The binder covered a surface of the target, an archaeal pyridoxamine 5'-phosphate oxidase family protein, that takes in a helix, the loop-rich stretch after it and parts of the neighbouring strands. Exposed hydrophobic side chains lie there among many charged and polar ones. All structures and binding outcomes described here were computed rather than measured.

Target sequence: MKDSIEVRRYKERAHYDKETLYKILDNSLFCTISFCEKGTPFSIPMNFTRIDEYIYIHGSCETRIIKILSQGVEASVSITIPGNPVISKKLCDYSMNYSSSIIFGKFEPVNDKNEKLNFFIQMAKKFNPNDWENSEIPQEKDLENVCVLKMKLKDFSSKIRI

Starting binder, a 93-residue minibinder: SEEERRELARRVRRFARRLVRVYGDPLFAAESALIIFSSAPSRERERIAREAAREVLAELGQAGNPAFERSAELYLEAFRRGRLSEAFAERLS

Here is the predicted structure of the unmutated complex.
């Protein structure tokens, strides 16, 4: 097991199976993507959608973050679904319930028209499950003007406190 | 129920026709509608979506399009195995 994915503290909260990861990903609308550029750390919130063993993100092809991630830099993706605060008699024991996952890898471009369209439809189903069919279908030019990236769900861990 | 099956077929056809209007590409539209409306583990939904997409192709003079049938086999198998991203790559090659 890679050191970067290992949960070292409160190991009973650790989960390494895909079922747990997928539940967390499928019940969250955005993630935080972290990477370093020339020694400077960045953490950027982005919408995402899981399709099978990948997470997908998108943005304008001119956006700095999309350009950097398209180059295949090492990145981490953090997802947190907050629960309620846990109150204690001691102030230093205050805590919080949560479900969280972290994924490590590299994003790669999605260039296939069918894959791009499928991504936008799956995202729409996730965001607007009861009414996504009434939204306008993107034209081919719209698909060409947006950049879609994906990361394989290979190196990950989850942590749940309930 | 039979009404739920008919409603699914209508939704698939409607969406496929919209894709044809937007892209002008009946094969792409049929493939996309099939993928979008299929869900695992429902073999019934897959069959309904596939037949609905065939009907739209037939309306456009492409009944029995063998490229669609090859793509449908590829995508539906990939969907059942949770490997749809790999199917997109294979389709390109």
């Amino acid at each position: 097991m890679k050191d970067s994915i290992e949960v070292r503290r409160y190991k009973e909260r650790a989960h390494y199976d895909k079922e747990t990861l997928y539940k967390i990903l499928d019940n969250s609308l955005f993630c935080t993507i972290s990477f370093c550029e020339k020694g400077t750390p960045f953490s950027i919130p982005m919408n995402f959608t899981r399709i099978d063993e990948y997470i997908y993100i998108h943005g304008s092809c001119e956006t700095r973050i999309i350009k950097i991630l398209s180059q295949g830099v090492e990145a981490s993706v953090s997802i947190t679904i907050p629960g309620n605060p846990v109150i204690s008699k001691k102030l230093c024991d205050y805590s919080m319930n949560y479900s969280s996952s972290i994924i490590f890898g590299k994003f790669e471009p999605v260039n296939d028209k069918n894959e791009k369209l499928n991504f936008f439809i799956q995202m729409a189903k996730k965001f607007n499950p009861n009414d996504w069919e009434n939204s306008e279908i993107p034209q081919e030019k719209d698909l060409e003007n947006v950049c879609v990236l994906k990361m394989k769900l290979k190196d990950f861990s989850s942590k749940i406190r309930i | 129920s039979e009404e739920e099956r008919r409603e699914l077929a209508r939704r698939v056809r409607r969406f496929a026709r919209r894709l044809v209007r937007v892209y002008g590409d009946p094969l792409f539209a049929a493939e996309s509608a099939l993928i979008i409306f299929s869900s695992a583990p429902s073999r019934e939904r897959e069959r309904i979506a596939r037949e609905a997409a065939r009907e739209v192709l037939a309306e456009l003079g492409q009944a029995g399009n063998p490229a669609f049938e090859r793509s449908a086999e590829l995508y539906l198998e990939a969907f059942r195995r949770g490997r749809l991203s790999e199917a997109f790559a294979e389709r390109l090659s």

Each variant carried a single mutation and was compared with the parent sequence, meaning the best design up to that point. Mutated positions always belong to the binder.

The first mutation was R11K, in helix 1, where the arginine formed a salt bridge with the target's E133. Predicted binding worsened. The variant could not be placed reliably on the target. Lysine keeps the charge, so the greater reach or forked hydrogen-bonding group of arginine may have mattered.

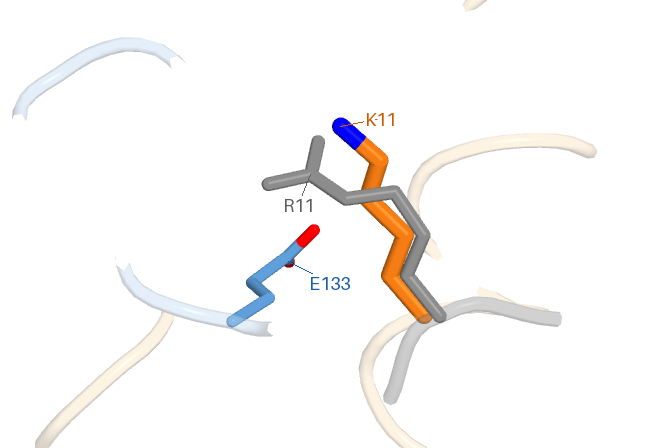
R11K near target E133, with the old side chain in gray, the new one in orange and target residues in blue. The close-ups each come from a single predicted structure, whose polar contacts are dashed; the description keeps to bonds found in a majority of the models.

S85R changed a helix 5 serine that lay against the target's Y54 and hydrogen-bonded to its Y56. The computed effect on binding was negative, and no dependable binding mode emerged. A long, charged side chain probably fitted poorly where a small hydroxyl had tucked against the strands.

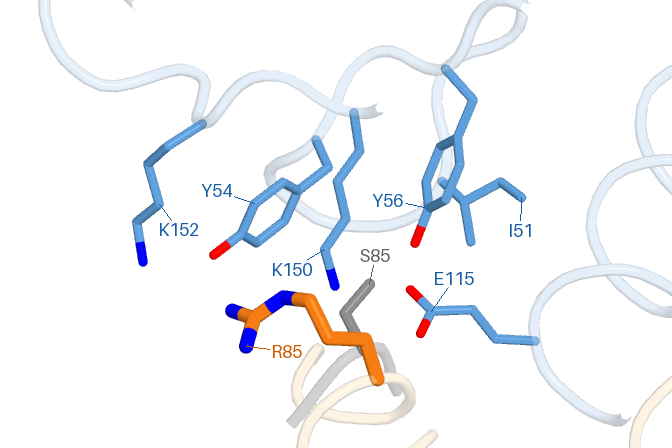
S85R with target I51, Y54, Y56, E115, K150 and K152.

R18L replaced a helix 1 arginine that hydrogen-bonded to the target backbone at E133 and S135 while resting on I137. With leucine in place, predicted binding was weaker than for the parent sequence. The complex was too uncertain to read new contacts from, but a leucine side chain cannot donate hydrogen bonds, a likely cause.

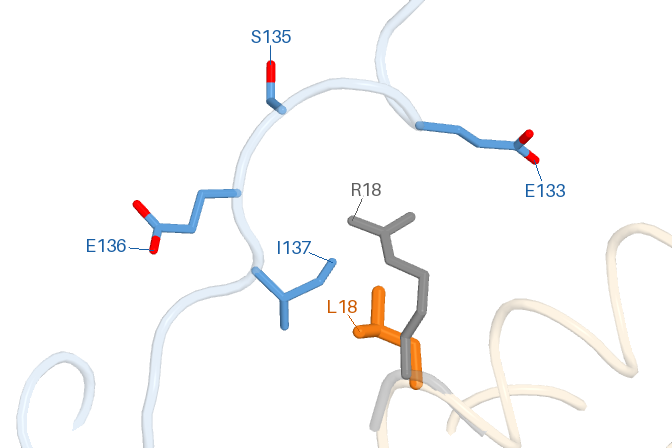
R18L beside target E133, S135, E136 and I137.

F88R altered a helix 5 ring that sat against the target's D112, N114, E115 and N118. The binder bearing it was predicted to underperform the parent sequence and had no well-defined position on the target. Although acidic neighbours might seem to invite arginine, this spot apparently preferred a broad, nonpolar ring.

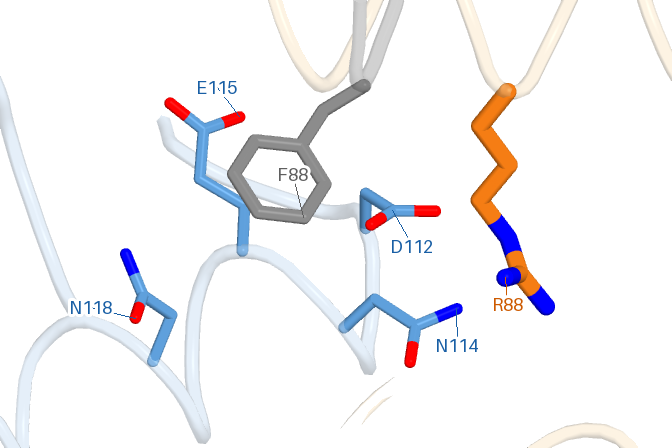
F88R laid onto the earlier design's pose, with target D112, N114, E115 and N118.

E55A was in helix 3, where the glutamate made no lasting contact with the target. The variant's modelled grip was no tighter or looser than before. Alanine made no steady contact either, and both residues suit a helix, which may explain the tolerance. The parent sequence was kept.

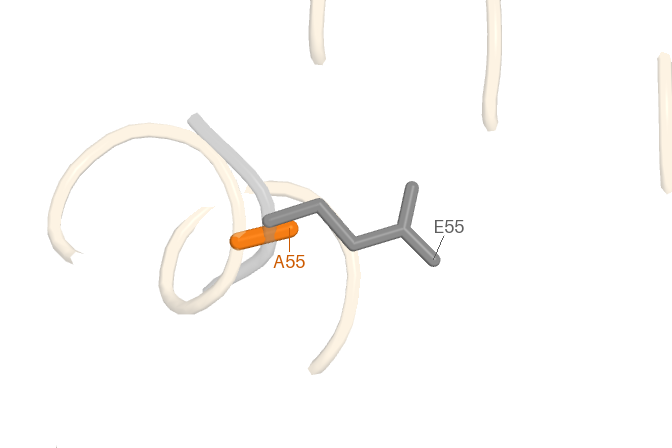
E55A, with no target residue close enough to draw.

R11A returned to the arginine paired with the target's E133. Binding was predicted to worsen, and the variant found no reliable placement. Alanine cannot form the salt bridge, and since lysine had also fallen short, the position seemed to need arginine's shape as well as its charge.

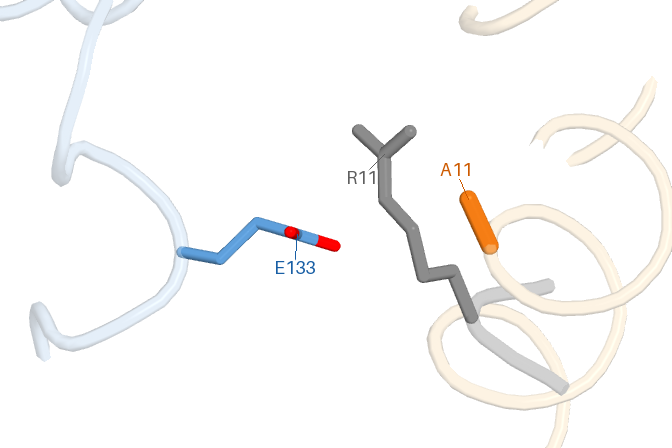
R11A next to target E133.

Y23H changed a helix 1 tyrosine that hydrogen-bonded to the backbone of the target's P138 and leaned on Q139, E140 and L143. The predicted effect on binding was neutral. Histidine preserved the backbone bond and the packing with Q139 and E140, lost L143, and added a hydrogen bond to E140. One polar ring could apparently stand in for another, though the parent sequence kept tyrosine.

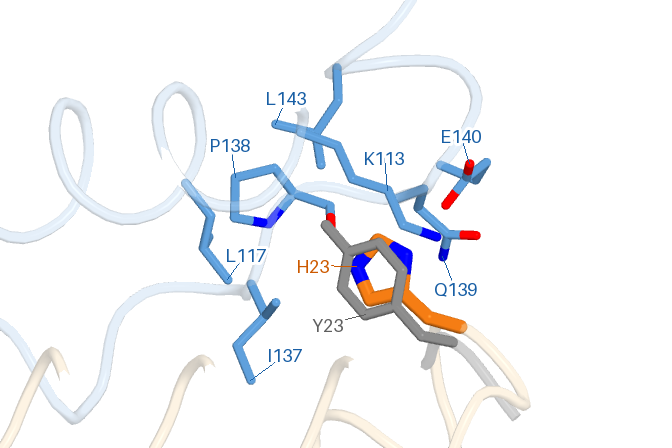
Y23H among target K113, L117, I137, P138, Q139, E140 and L143.

R18H revisited the arginine that reached the target backbone at E133 and S135. With this mutation, computed binding was weaker than for the parent sequence, and the docking was uncertain. Histidine can donate hydrogen bonds, but it is shorter and mostly uncharged. Taken with R18L, this suggested that the loop called for a long, positively charged donor.

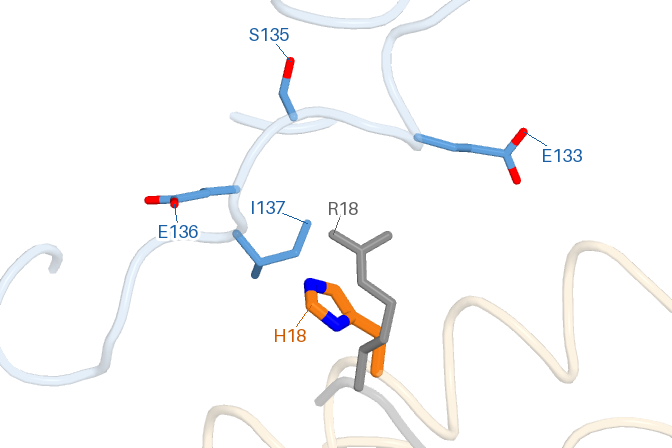
R18H with target E133, S135, E136 and I137.

A40P fell in the loop after helix 2, at an alanine with no steady target contact. The binder bearing it outperformed the parent sequence in the prediction, and A40P was carried forward. Proline also stayed clear of the target, but an unfavorable approach between binder E86 and target E53 disappeared. Proline may have stiffened the loop, though that approach recurred in a later parent, so its relief is a doubtful explanation.

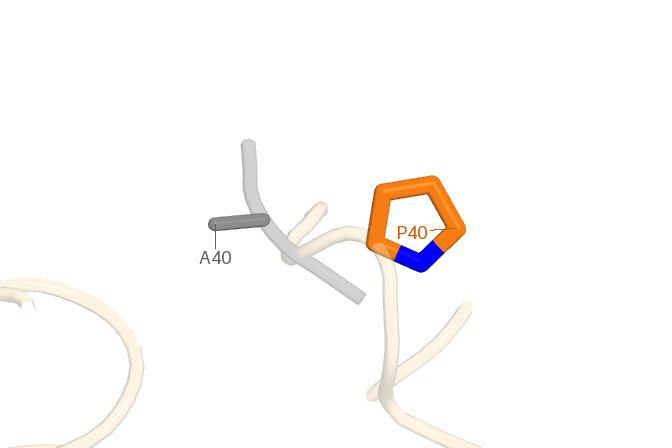
A40P, with the old binder laid onto the new pose and no target residue near enough to draw.

F88N replaced the ring that, in the new parent sequence, touched the target's N114, E115 and N118. The variant's predicted grip was looser than before. Asparagine gave up those contacts to touch and hydrogen-bond with D112, while binder I36 lost contact with target W132. As with arginine, a polar group seemed a poor trade for the ring's packing surface.

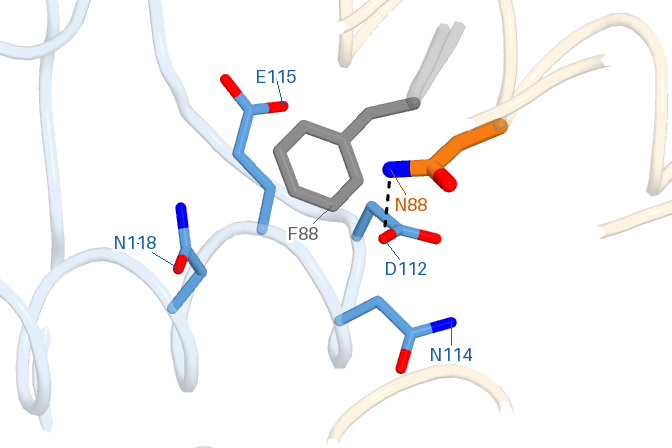
F88N near target D112, N114, E115 and N118.

F28L altered a helix 2 phenylalanine lying against the target's K113, N114 and L117. Modelled binding improved, and F28L joined A40P in the parent sequence. Leucine kept N114 and L117 but released K113. Elsewhere, binder Y23 reached target I137, binder E31 hydrogen-bonded to N114, and binder I36 met Q122. The smaller hydrophobic side chain may have let both helices settle more snugly.

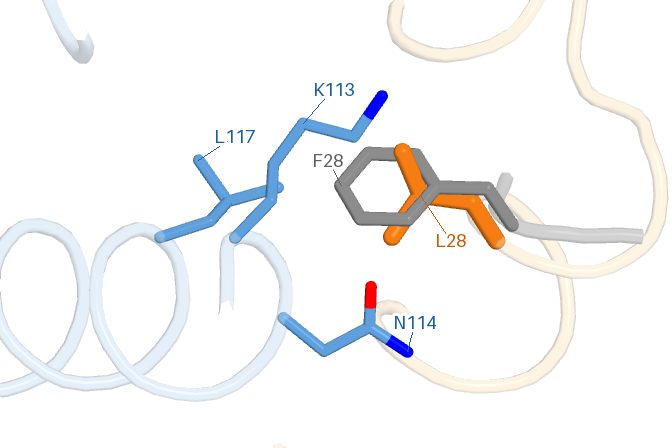
F28L against target K113, N114 and L117.

L92Q changed a leucine near the binder's C-terminus that touched the target's D112. Its expected effect on binding was neutral. Glutamine kept that contact and added a hydrogen bond to D112, while binder Y23 lost target Q139 and binder F37 lost target E133. The gain and losses may have cancelled, or this end position may simply matter little. Leucine stayed.

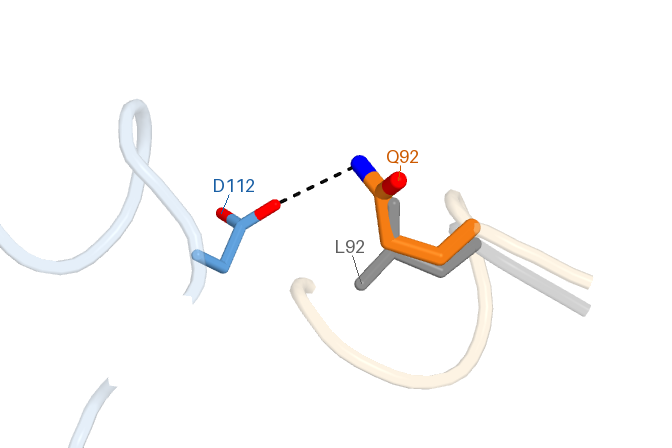
L92Q beside target D112.

F79I was in helix 4, where the phenylalanine had no persistent contact with the target. With isoleucine in place, predicted binding was far stronger than for the parent sequence, so F79I was kept too. Isoleucine made no steady contact itself, but binder L84 now nestled against target I51, and the bond from binder E31 to N114 was lost. These shifts hardly explain so large a gain. Repacking within the binder may have positioned helix 5 better.

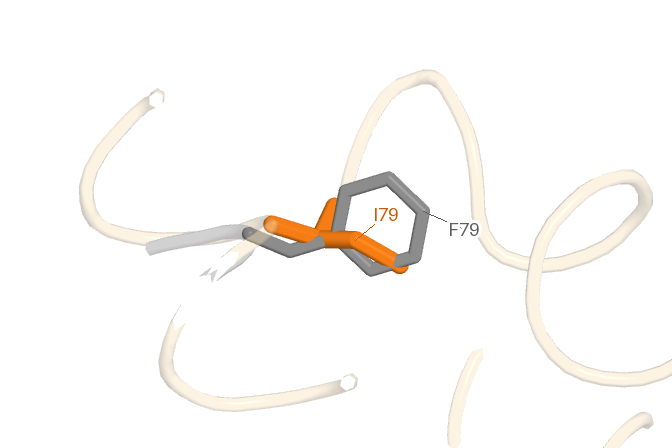
F79I, with no target residue within drawing range.

L19T replaced a helix 1 leucine that rested on the target's I137. The binder bearing it was computed to underperform the parent sequence. Threonine only grazed L117 and I137, binder Y23 lost its packing with both, and binder L28 lost L117. New polar links formed from binder R14 to the E133 backbone, E31 to N114 and R91 to D112, but apparently could not make up for a loosened hydrophobic cluster.

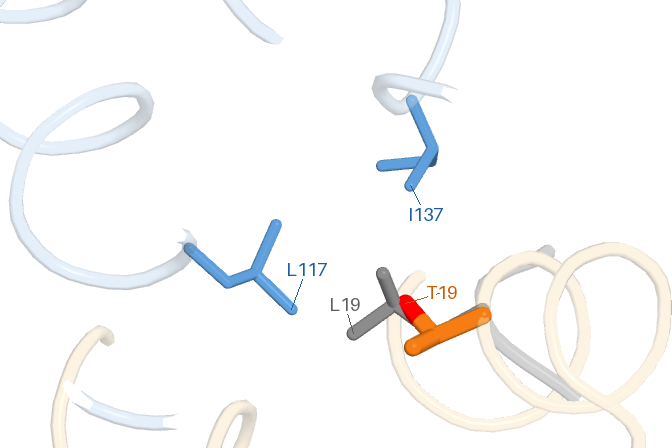
L19T with target L117 and I137.

I36Q changed a helix 2 isoleucine that lay against the target's I121, Q122, K125 and W132. The variant's predicted grip was about as tight as before, and it was not adopted. Glutamine retained I121, lost W132 and hydrogen-bonded to N118, Q122 and K125. Binder E31 and R91 gained bonds to N114, and R91 paired with D112, while binder F15, L84 and L92 lost packing with I137, I51 and D112, respectively. Polar gains plausibly balanced the lost packing at this mixed site.

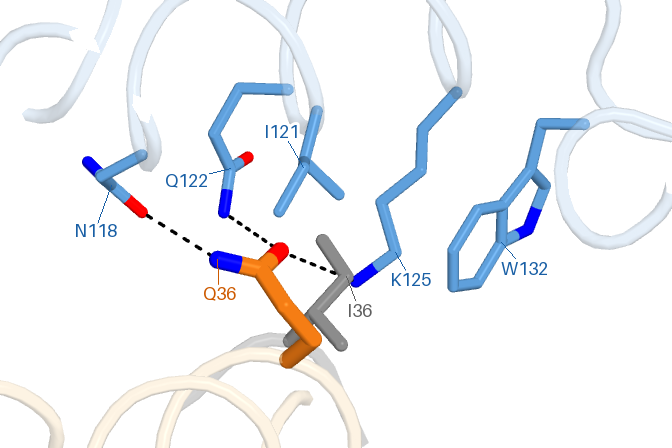
I36Q among target N118, I121, Q122, K125 and W132.

Y23V replaced the tyrosine that by then touched the target's L117, I137, Q139, E140 and L143 and hydrogen-bonded to the P138 backbone. Predicted binding worsened sharply. Valine merely brushed L117, and binder L84 lost target I51. Given that histidine had been tolerated in an earlier parent, the likely need was a ring that could reach the loop and donate a hydrogen bond, and valine offers neither.

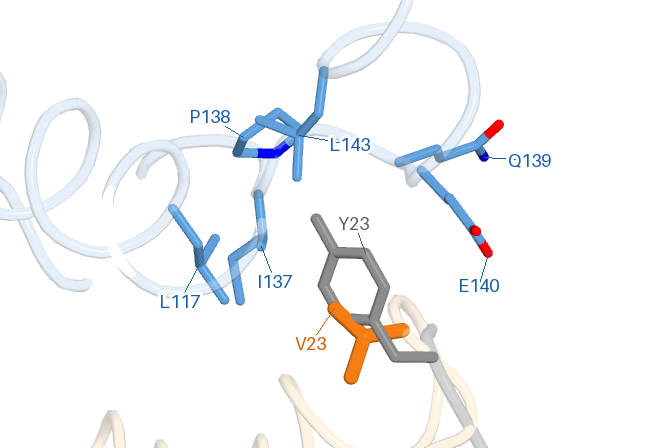
Y23V with target L117, I137, P138, Q139, E140 and L143.

The best design overall carried F28L, A40P and F79I. It had a confidently modelled interface and was predicted to bind far better than the starting binder.

Its sequence: SEEERRELARRVRRFARRLVRVYGDPLLAAESALIIFSSPPSRERERIAREAAREVLAELGQAGNPAFERSAELYLEAIRRGRLSEAFAERLS

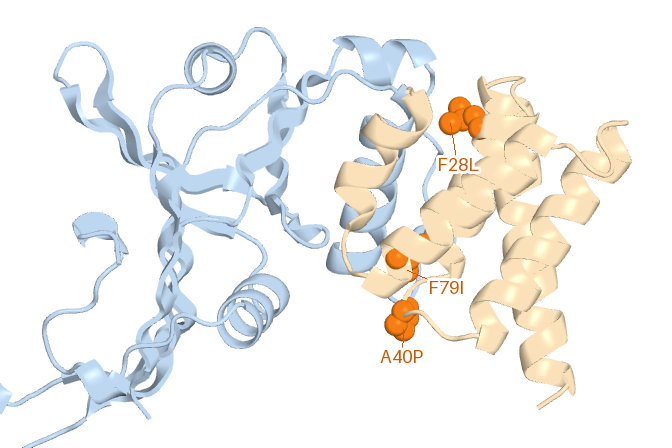
The whole final complex, with the target in pale blue, the binder in pale orange and side chains that differ from the start as orange spheres.

For this target, the predictions favored arginine at binder positions 11 and 18, to pair with E133 and bond to the loop backbone, and none of the shorter substitutes sufficed. They favored leucine over small, polar threonine at 19, against the target's I137, and a hydrogen-bonding ring at 23, by P138. Leucine suited position 28 better than phenylalanine, next to the target's L117. Binder F15 and F37 covered the target's W132, although neither was varied.

On helix 5, the predictions favored a small serine at 85, against the target's Y54 and Y56, and phenylalanine at 88, against N114, E115 and N118. Arginine at either position and asparagine at 88 were changes to avoid. Positions 36 and 92 accepted either a hydrophobic side chain or glutamine, with no predicted reward for the added hydrogen bonds. Finally, the predictions favored proline at 40 and especially isoleucine at 79, so residues that never steadily touch the target deserve attention too.